A glutamate on a helix of the flagellar protein FliT from Gluconobacter sits between two positive side chains of the starting nanobody, forming a salt bridge with each. Every structure and every judgment of binding here comes from computation, not experiment.

Target sequence: MAQVELAVLLEGMAMQYAKAFSECRRLEAILLDACCQKEGTSLQGLDVLMQELEQMSVLCHRLSMQSDVQGVQISDRAIEHLTLSHLRGVLRGRPIASYAAGADVELF

Starting nanobody: QLQLVESGGGLVQAGGSMRLSCAASRNADILLMGWHRQAPGKQRELVAKILLEHSESIDSVKGRFTISRDNTKNTVYLQMNSLKVEDTAVYYCAARMALDRNKYWGQGTQVTVSS

This is the structural model for those sequences.
Amino acid sequence: MAQVELAVLLEGMAMQYAKAFSECRRLEAILLDACCQKEGTSLQGLDVLMQELEQMSVLCHRLSMQSDVQGVQISDRAIEHLTLSHLRGVLRGRPIASYAAGADVELF
Amino acid sequence: QLQLVESGGGLVQAGGSMRLSCAASRNADILLMGWHRQAPGKQRELVAKILLEHSESIDSVKGRFTISRDNTKNTVYLQMNSLKVEDTAVYYCAARMALDRNKYWGQGTQVTVSS
């Protein structure tokens, strides 16, 4: 059964949440530029989402650095069943160009 | 490809302070930036990292080193205070982008702390 380091998984999750937060921030800027009439209404929902994404990113980021997480190995099974191949790569800590044979998983 | 250029290293007396800077070559989606160091004969180790605007550092430098970033300049800083001789190392900037999970490295800058 394939194994993955928990710290690597957590760093990958932190990066995905940070990416989603950044994308929402970009969308917010576009909406504010385009919309003059009903400022704030749909942006309140976006604000809540952005706060949640940021806090999840921070949590995963901090957990990836904790000493009791370092060196912990877990089964790859849950990651294997994800349907998005890009997401599987991120959570395994692999480069996007994973066609390169022998590319090592690397913690930051 | 992303290029990282460090600056600010040099010689400093124990107890002193120094600020390292690392500028990225482009305004790309850089999610994670940080500093590693490699002392003579030792393996390179993480010192501090910052994801978005949230920072973490290793225990041996907590309270002494502060990482920060200026996203308008794509620059990360390491403010090092209360320097000790054991902080002597080559300090490397590192980054990881949103769309390219490869880790990018700078060339390194020497920090030498004398007693």

Numbering is sequential along each chain and follows no antibody scheme. The glutamate is target Glu11, and its partners are binder Lys49 and Arg96. Nearby, binder leucines from CDR1 and CDR2 cover target Ala14, Met15, Ala18 and Phe21. Each variant is compared with the parent sequence, the best design up to that point.

The CDR2 mutation E56R lowers predicted affinity. Binder Glu56 lies against target Arg62 and Met65 and forms a salt bridge with the arginine. The variant cannot be placed reliably on the target, but repulsion between like charges is a plausible cause.

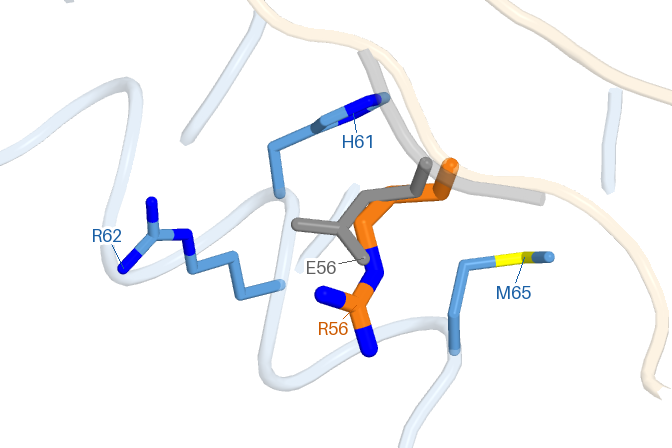
E56R near target His61, Arg62 and Met65, with the old side chain in gray, the new one in orange and target residues in blue. The close-ups each come from a single predicted structure, whose polar contacts are dashed; a bond that most other predictions lack is treated as absent in the text.

S57Q, at the next CDR2 position, leaves predicted affinity about the same. Serine and glutamine both only graze target Met65, so the longer side chain appears to add nothing.

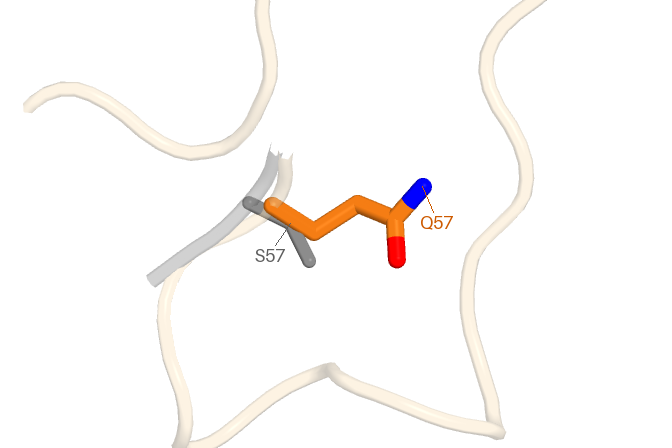
S57Q, with no target residue close enough to be drawn.

With E56K, predicted affinity is lower, and again no reliable pose emerges. Both positive replacements fare poorly, which suggests that target Arg62 needs an acidic partner here.

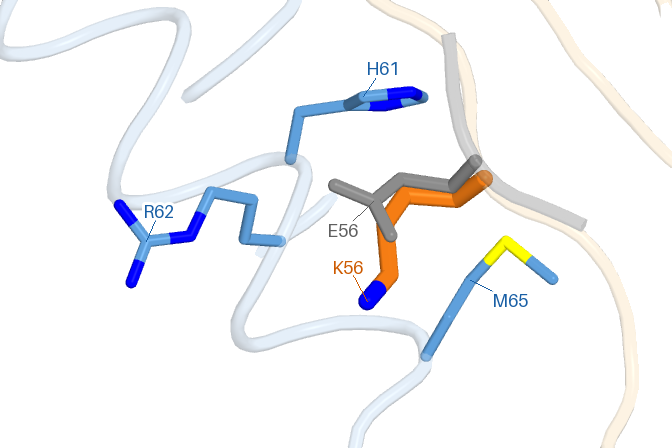
E56K beside target His61, Arg62 and Met65.

Predicted affinity is essentially unchanged by A95S in CDR3. The alanine's slight contact with target Phe108 disappears, as do the contacts of binder Leu31 with target Met15 and binder Arg101 with target Ile96. These losses seem to cost little, and the starting design remains the parent sequence.

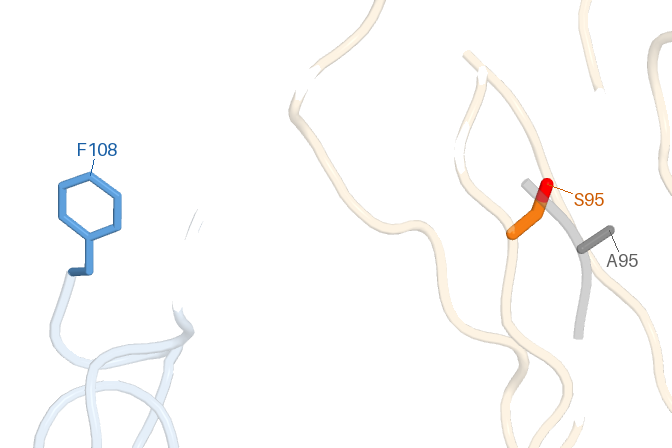
A95S beside target Phe108.

S55P in CDR2 raises predicted affinity and enters the parent sequence. Serine has no stable contact with the target, and proline only brushes target His61, so direct contact explains little. Proline restricts the backbone and may hold the loop in a shape that suits its neighbors, binder His54 and Glu56.

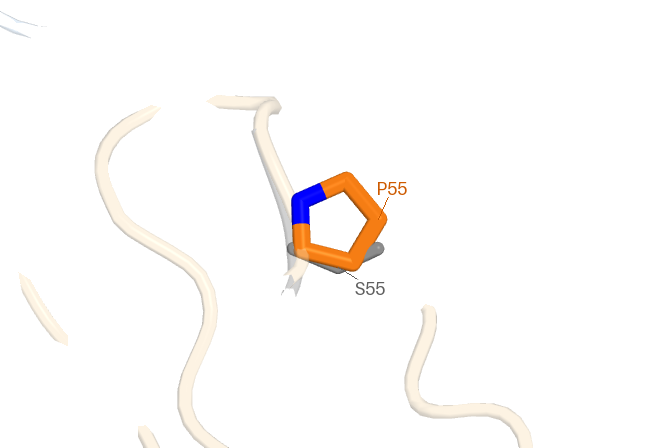
S55P, with no target residue near enough to be shown.

The CDR3 variant N102Y has about the same predicted affinity as the parent sequence and is not retained. Asparagine skims target Pro95, whereas tyrosine skims target Ile96 and Ala97. Elsewhere, binder Leu32, Leu51 and Arg96 gain contacts while binder Leu31 leaves target Ala18, with no evident net benefit.

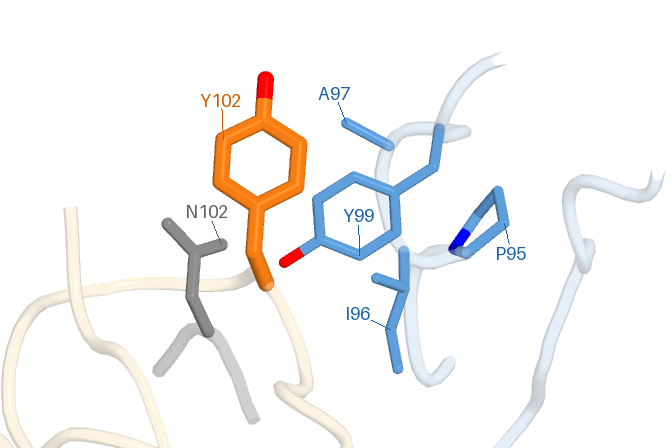
N102Y with target Pro95, Ile96, Ala97 and Tyr99.

S57Q, now in the presence of Pro55, again makes little difference to predicted affinity. Either side chain stays at the fringe of target Met65, and serine is kept.

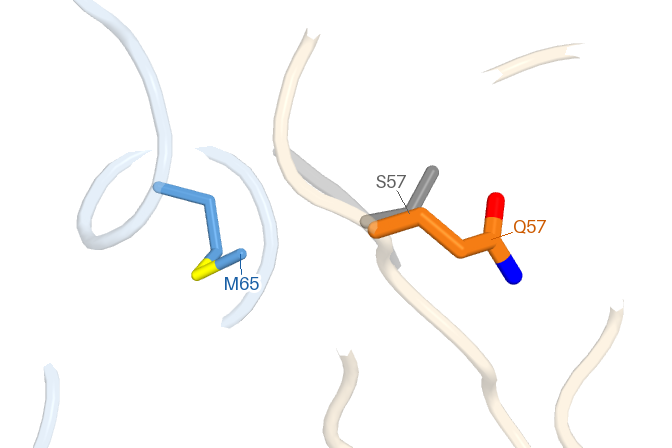
S57Q beside target Met65.

S57P gives lower predicted affinity. The marginal contact with target Met65 persists, so contacts do not account for the drop. Since glutamine is tolerated, the likelier cause is proline's constrained backbone or its lack of an amide hydrogen.

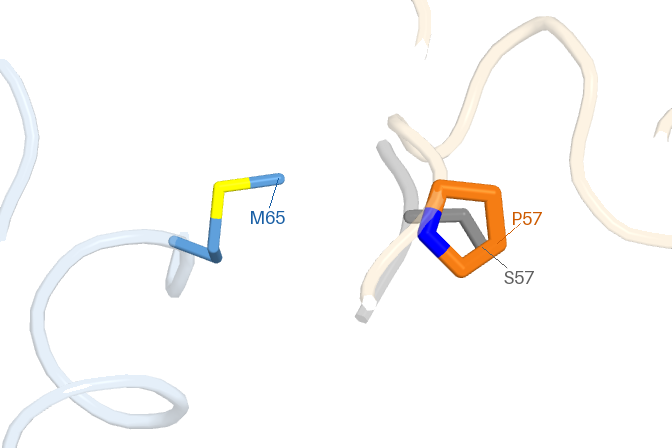
S57P beside target Met65.

In CDR1, M33F leaves predicted affinity roughly level and is not carried forward. Methionine only just reaches target Phe108, and the new ring finds no lasting contact, suggesting that this position contributes little directly.

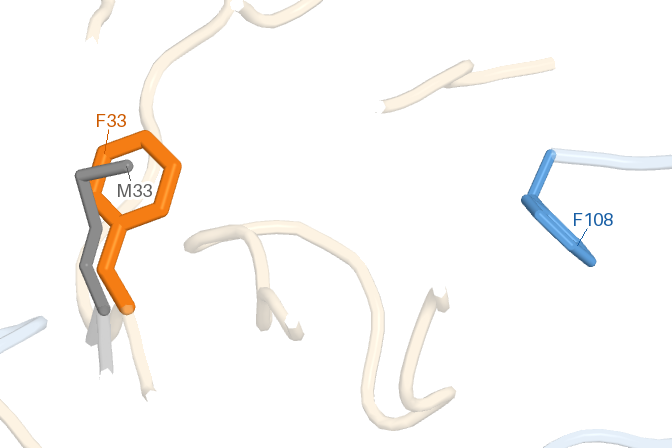
M33F near target Phe108.

Predicted affinity is higher with L99D in CDR3, which joins the parent sequence. Leucine merely grazes target Lys19 and Ile96, whereas aspartate rests against Lys19 and forms a salt bridge with it. The binder also shifts: its Leu32 meets target Glu11, its Leu51 meets target Met15, and its Arg96 hydrogen-bonds to the backbone of target Val90, while some packing on target Ala18 and Phe108 is lost. The new charge pair is a likely source of the gain, though the rearrangement may contribute.

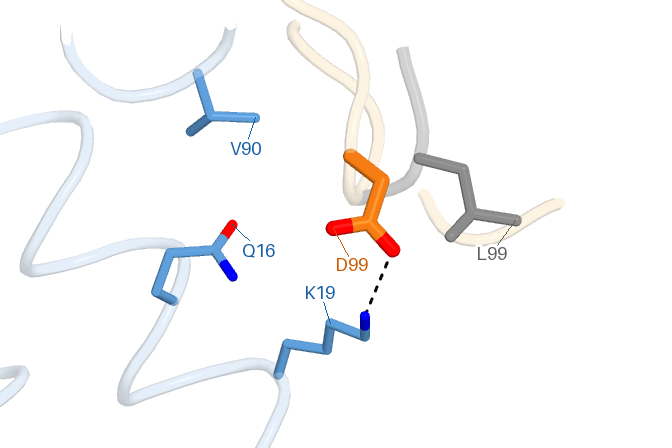
L99D with target Gln16, Lys19 and Val90, the old binder superimposed on the new pose.

The CDR1 mutation L31D lowers predicted affinity. Leucine lies against target Met15 and Lys19, but aspartate barely reaches Met15. The pose moves, breaking the salt bridges from binder Arg96 to target Glu11 and from binder Asp99 to target Lys19. Despite the nearby lysine, this position seems to need nonpolar bulk.

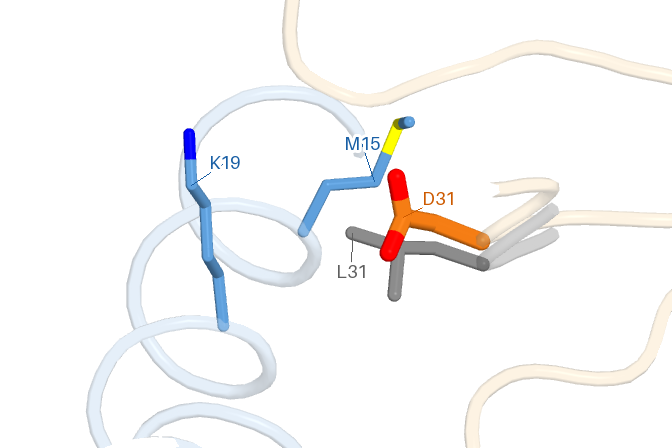
L31D beside target Met15 and Lys19.

For D99Y, predicted affinity is lower than that of the parent sequence. Tyrosine still leans on target Lys19 and adds a hydrogen bond to target Glu23, but it cannot form the salt bridge. Among other changes in the shifted pose, binder Leu51 and Arg96 lose target Met15. Aspartate outranks both leucine and tyrosine, which points to charge as the useful property.

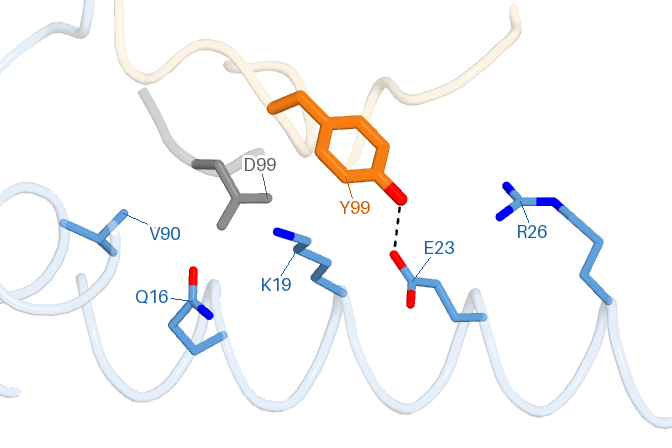
D99Y with target Gln16, Lys19, Glu23, Arg26 and Val90.

E53S in CDR2 reduces predicted affinity. Glutamate makes only slight contact with target Arg25, and serine has no stable partner. The binder moves, and its CDR3 loses both the salt bridge to target Lys19 and the hydrogen bond to target Val90. Attraction between Glu53 and the arginine may therefore help orient the whole nanobody.

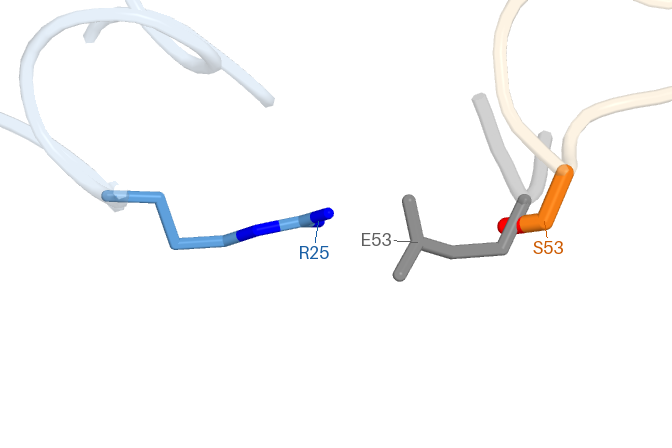
E53S near target Arg25.

I50L, also in CDR2, yields lower predicted affinity. Both isomers only brush target His61, and the altered pose even restores contact between binder Leu31 and target Ala18. The contacts leave the result unexplained, although isoleucine's branching near the backbone may support the loop's shape.

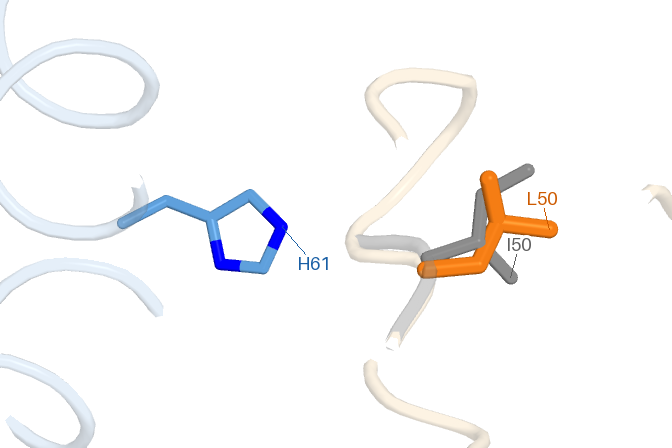
I50L near target His61.

With R101N in CDR3, predicted affinity holds about steady, and the parent sequence stands. Arginine contacts target Gly89 and Phe108 and hydrogen-bonds to the backbone of Gly93. Asparagine instead bonds to the backbones of target Gly89 and Arg94 and lies against Val90 and Arg94. The accompanying shift costs binder Arg96 its bond to Val90 and loosens the packing of binder Asp99 on target Lys19, so gains and losses may cancel.

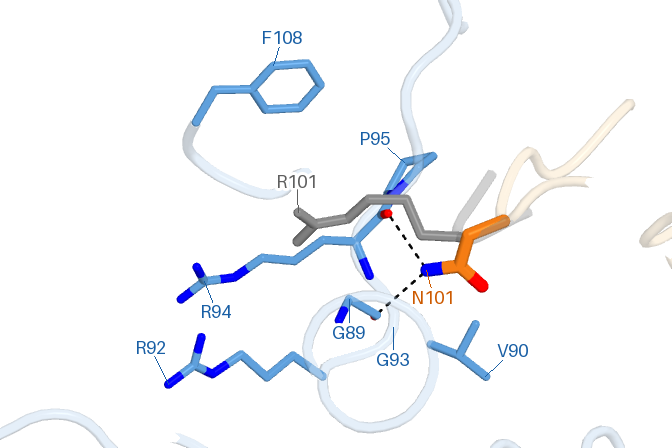
R101N with target residues including Gly89, Val90, Gly93, Arg94 and Phe108.

Predicted affinity falls with the CDR3 mutation R96Y. Tyrosine keeps the contact with target Met15 but loses arginine's salt bridge to Glu11 and its hydrogen bond to the Val90 backbone. As the pose changes, binder Asp99 also parts from target Lys19. Packing alone apparently cannot replace a long, charged side chain that links the target's helices.

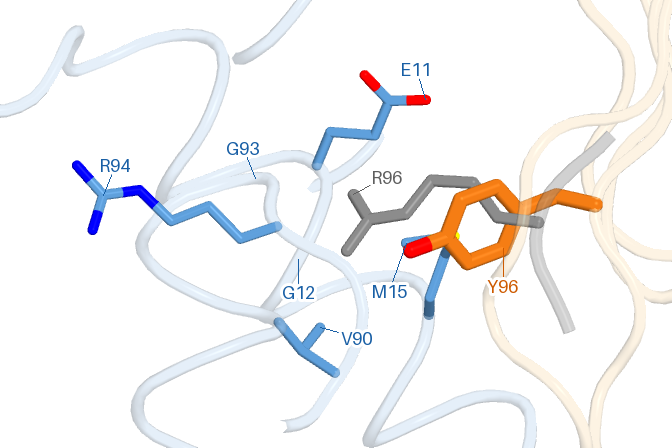
R96Y with target Glu11, Gly12, Met15, Val90, Gly93 and Arg94.

R101P gives higher predicted affinity and is carried forward. Proline rests against target Gly89 and Arg94, giving up arginine's contact with Phe108 and hydrogen bond to Gly93. Because asparagine's hydrogen bonds bring no net gain here, the benefit plausibly comes from a compact fit or a stiffer CDR3.

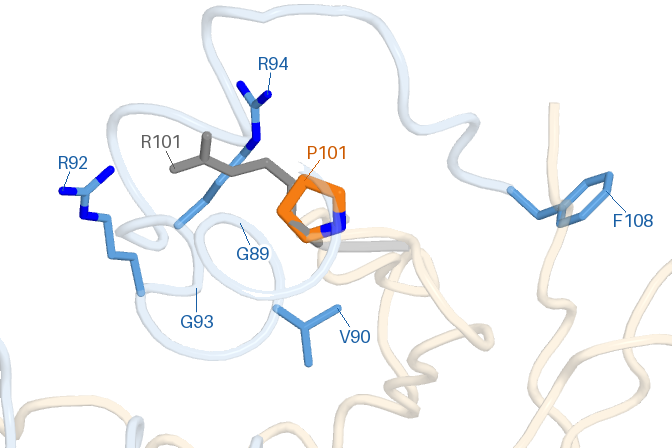
R101P with target Gly89, Val90, Arg92, Gly93, Arg94 and Phe108.

In CDR2, P55N lowers predicted affinity. Asparagine, like proline, makes only glancing contact with target His61. Proline thus outranks both serine and asparagine, consistent with an effect on loop conformation.

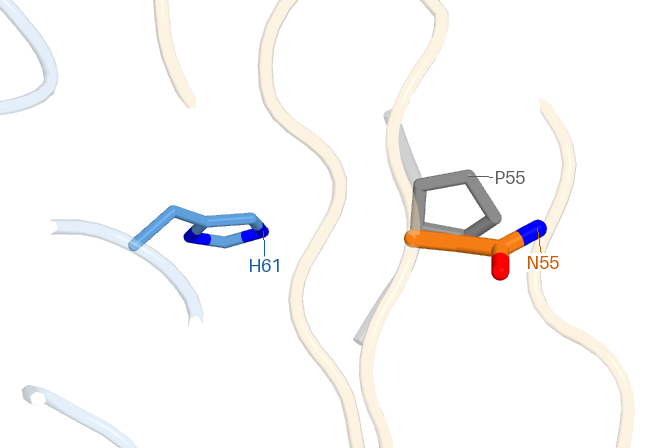
P55N near target His61.

The best design overall combines S55P, L99D and R101P. Its predicted affinity is far higher than that of the starting nanobody, and its interface is modelled with moderate confidence.

Final sequence: QLQLVESGGGLVQAGGSMRLSCAASRNADILLMGWHRQAPGKQRELVAKILLEHPESIDSVKGRFTISRDNTKNTVYLQMNSLKVEDTAVYYCAARMADDPNKYWGQGTQVTVSS

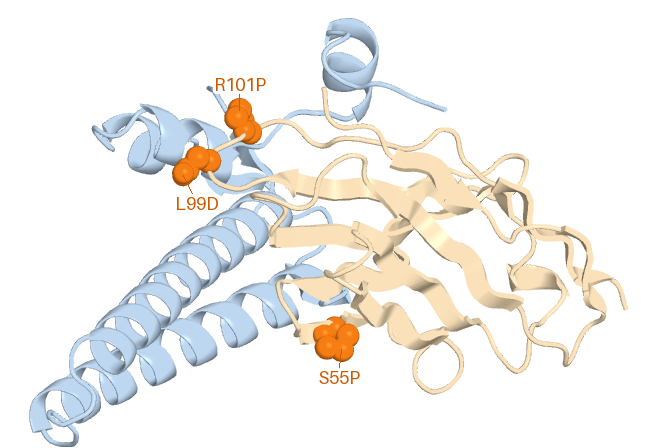
The final complex, with the target in pale blue, the binder in pale orange and the side chains that differ from the start as orange spheres.

The predictions favor a binder that covers FliT's nonpolar helical surface and matches the charges around it. Binder Leu31, Leu32, Leu51 and Leu52 cover the patch formed by target Ala14, Met15, Ala18 and Phe21, although only Leu31 is tested by mutation. Positive side chains at binder positions 49 and 96 pair with target Glu11. Acidic side chains belong at positions 53, 56 and 99, which in the final model form salt bridges with target Arg25, Arg62 and Lys19, respectively. Proline is favored at positions 55 and 101, possibly because it steadies the loops, and isoleucine is preferred to leucine at 50.

The same predictions argue against a positive charge at binder position 56, aspartate in place of Leu31, proline at 57, and uncharged replacements for Glu53, Arg96 or Asp99. The larger side chains tried at positions 33, 57, 95 and 102, where the binder scarcely meets the target, bring no predicted gain in affinity.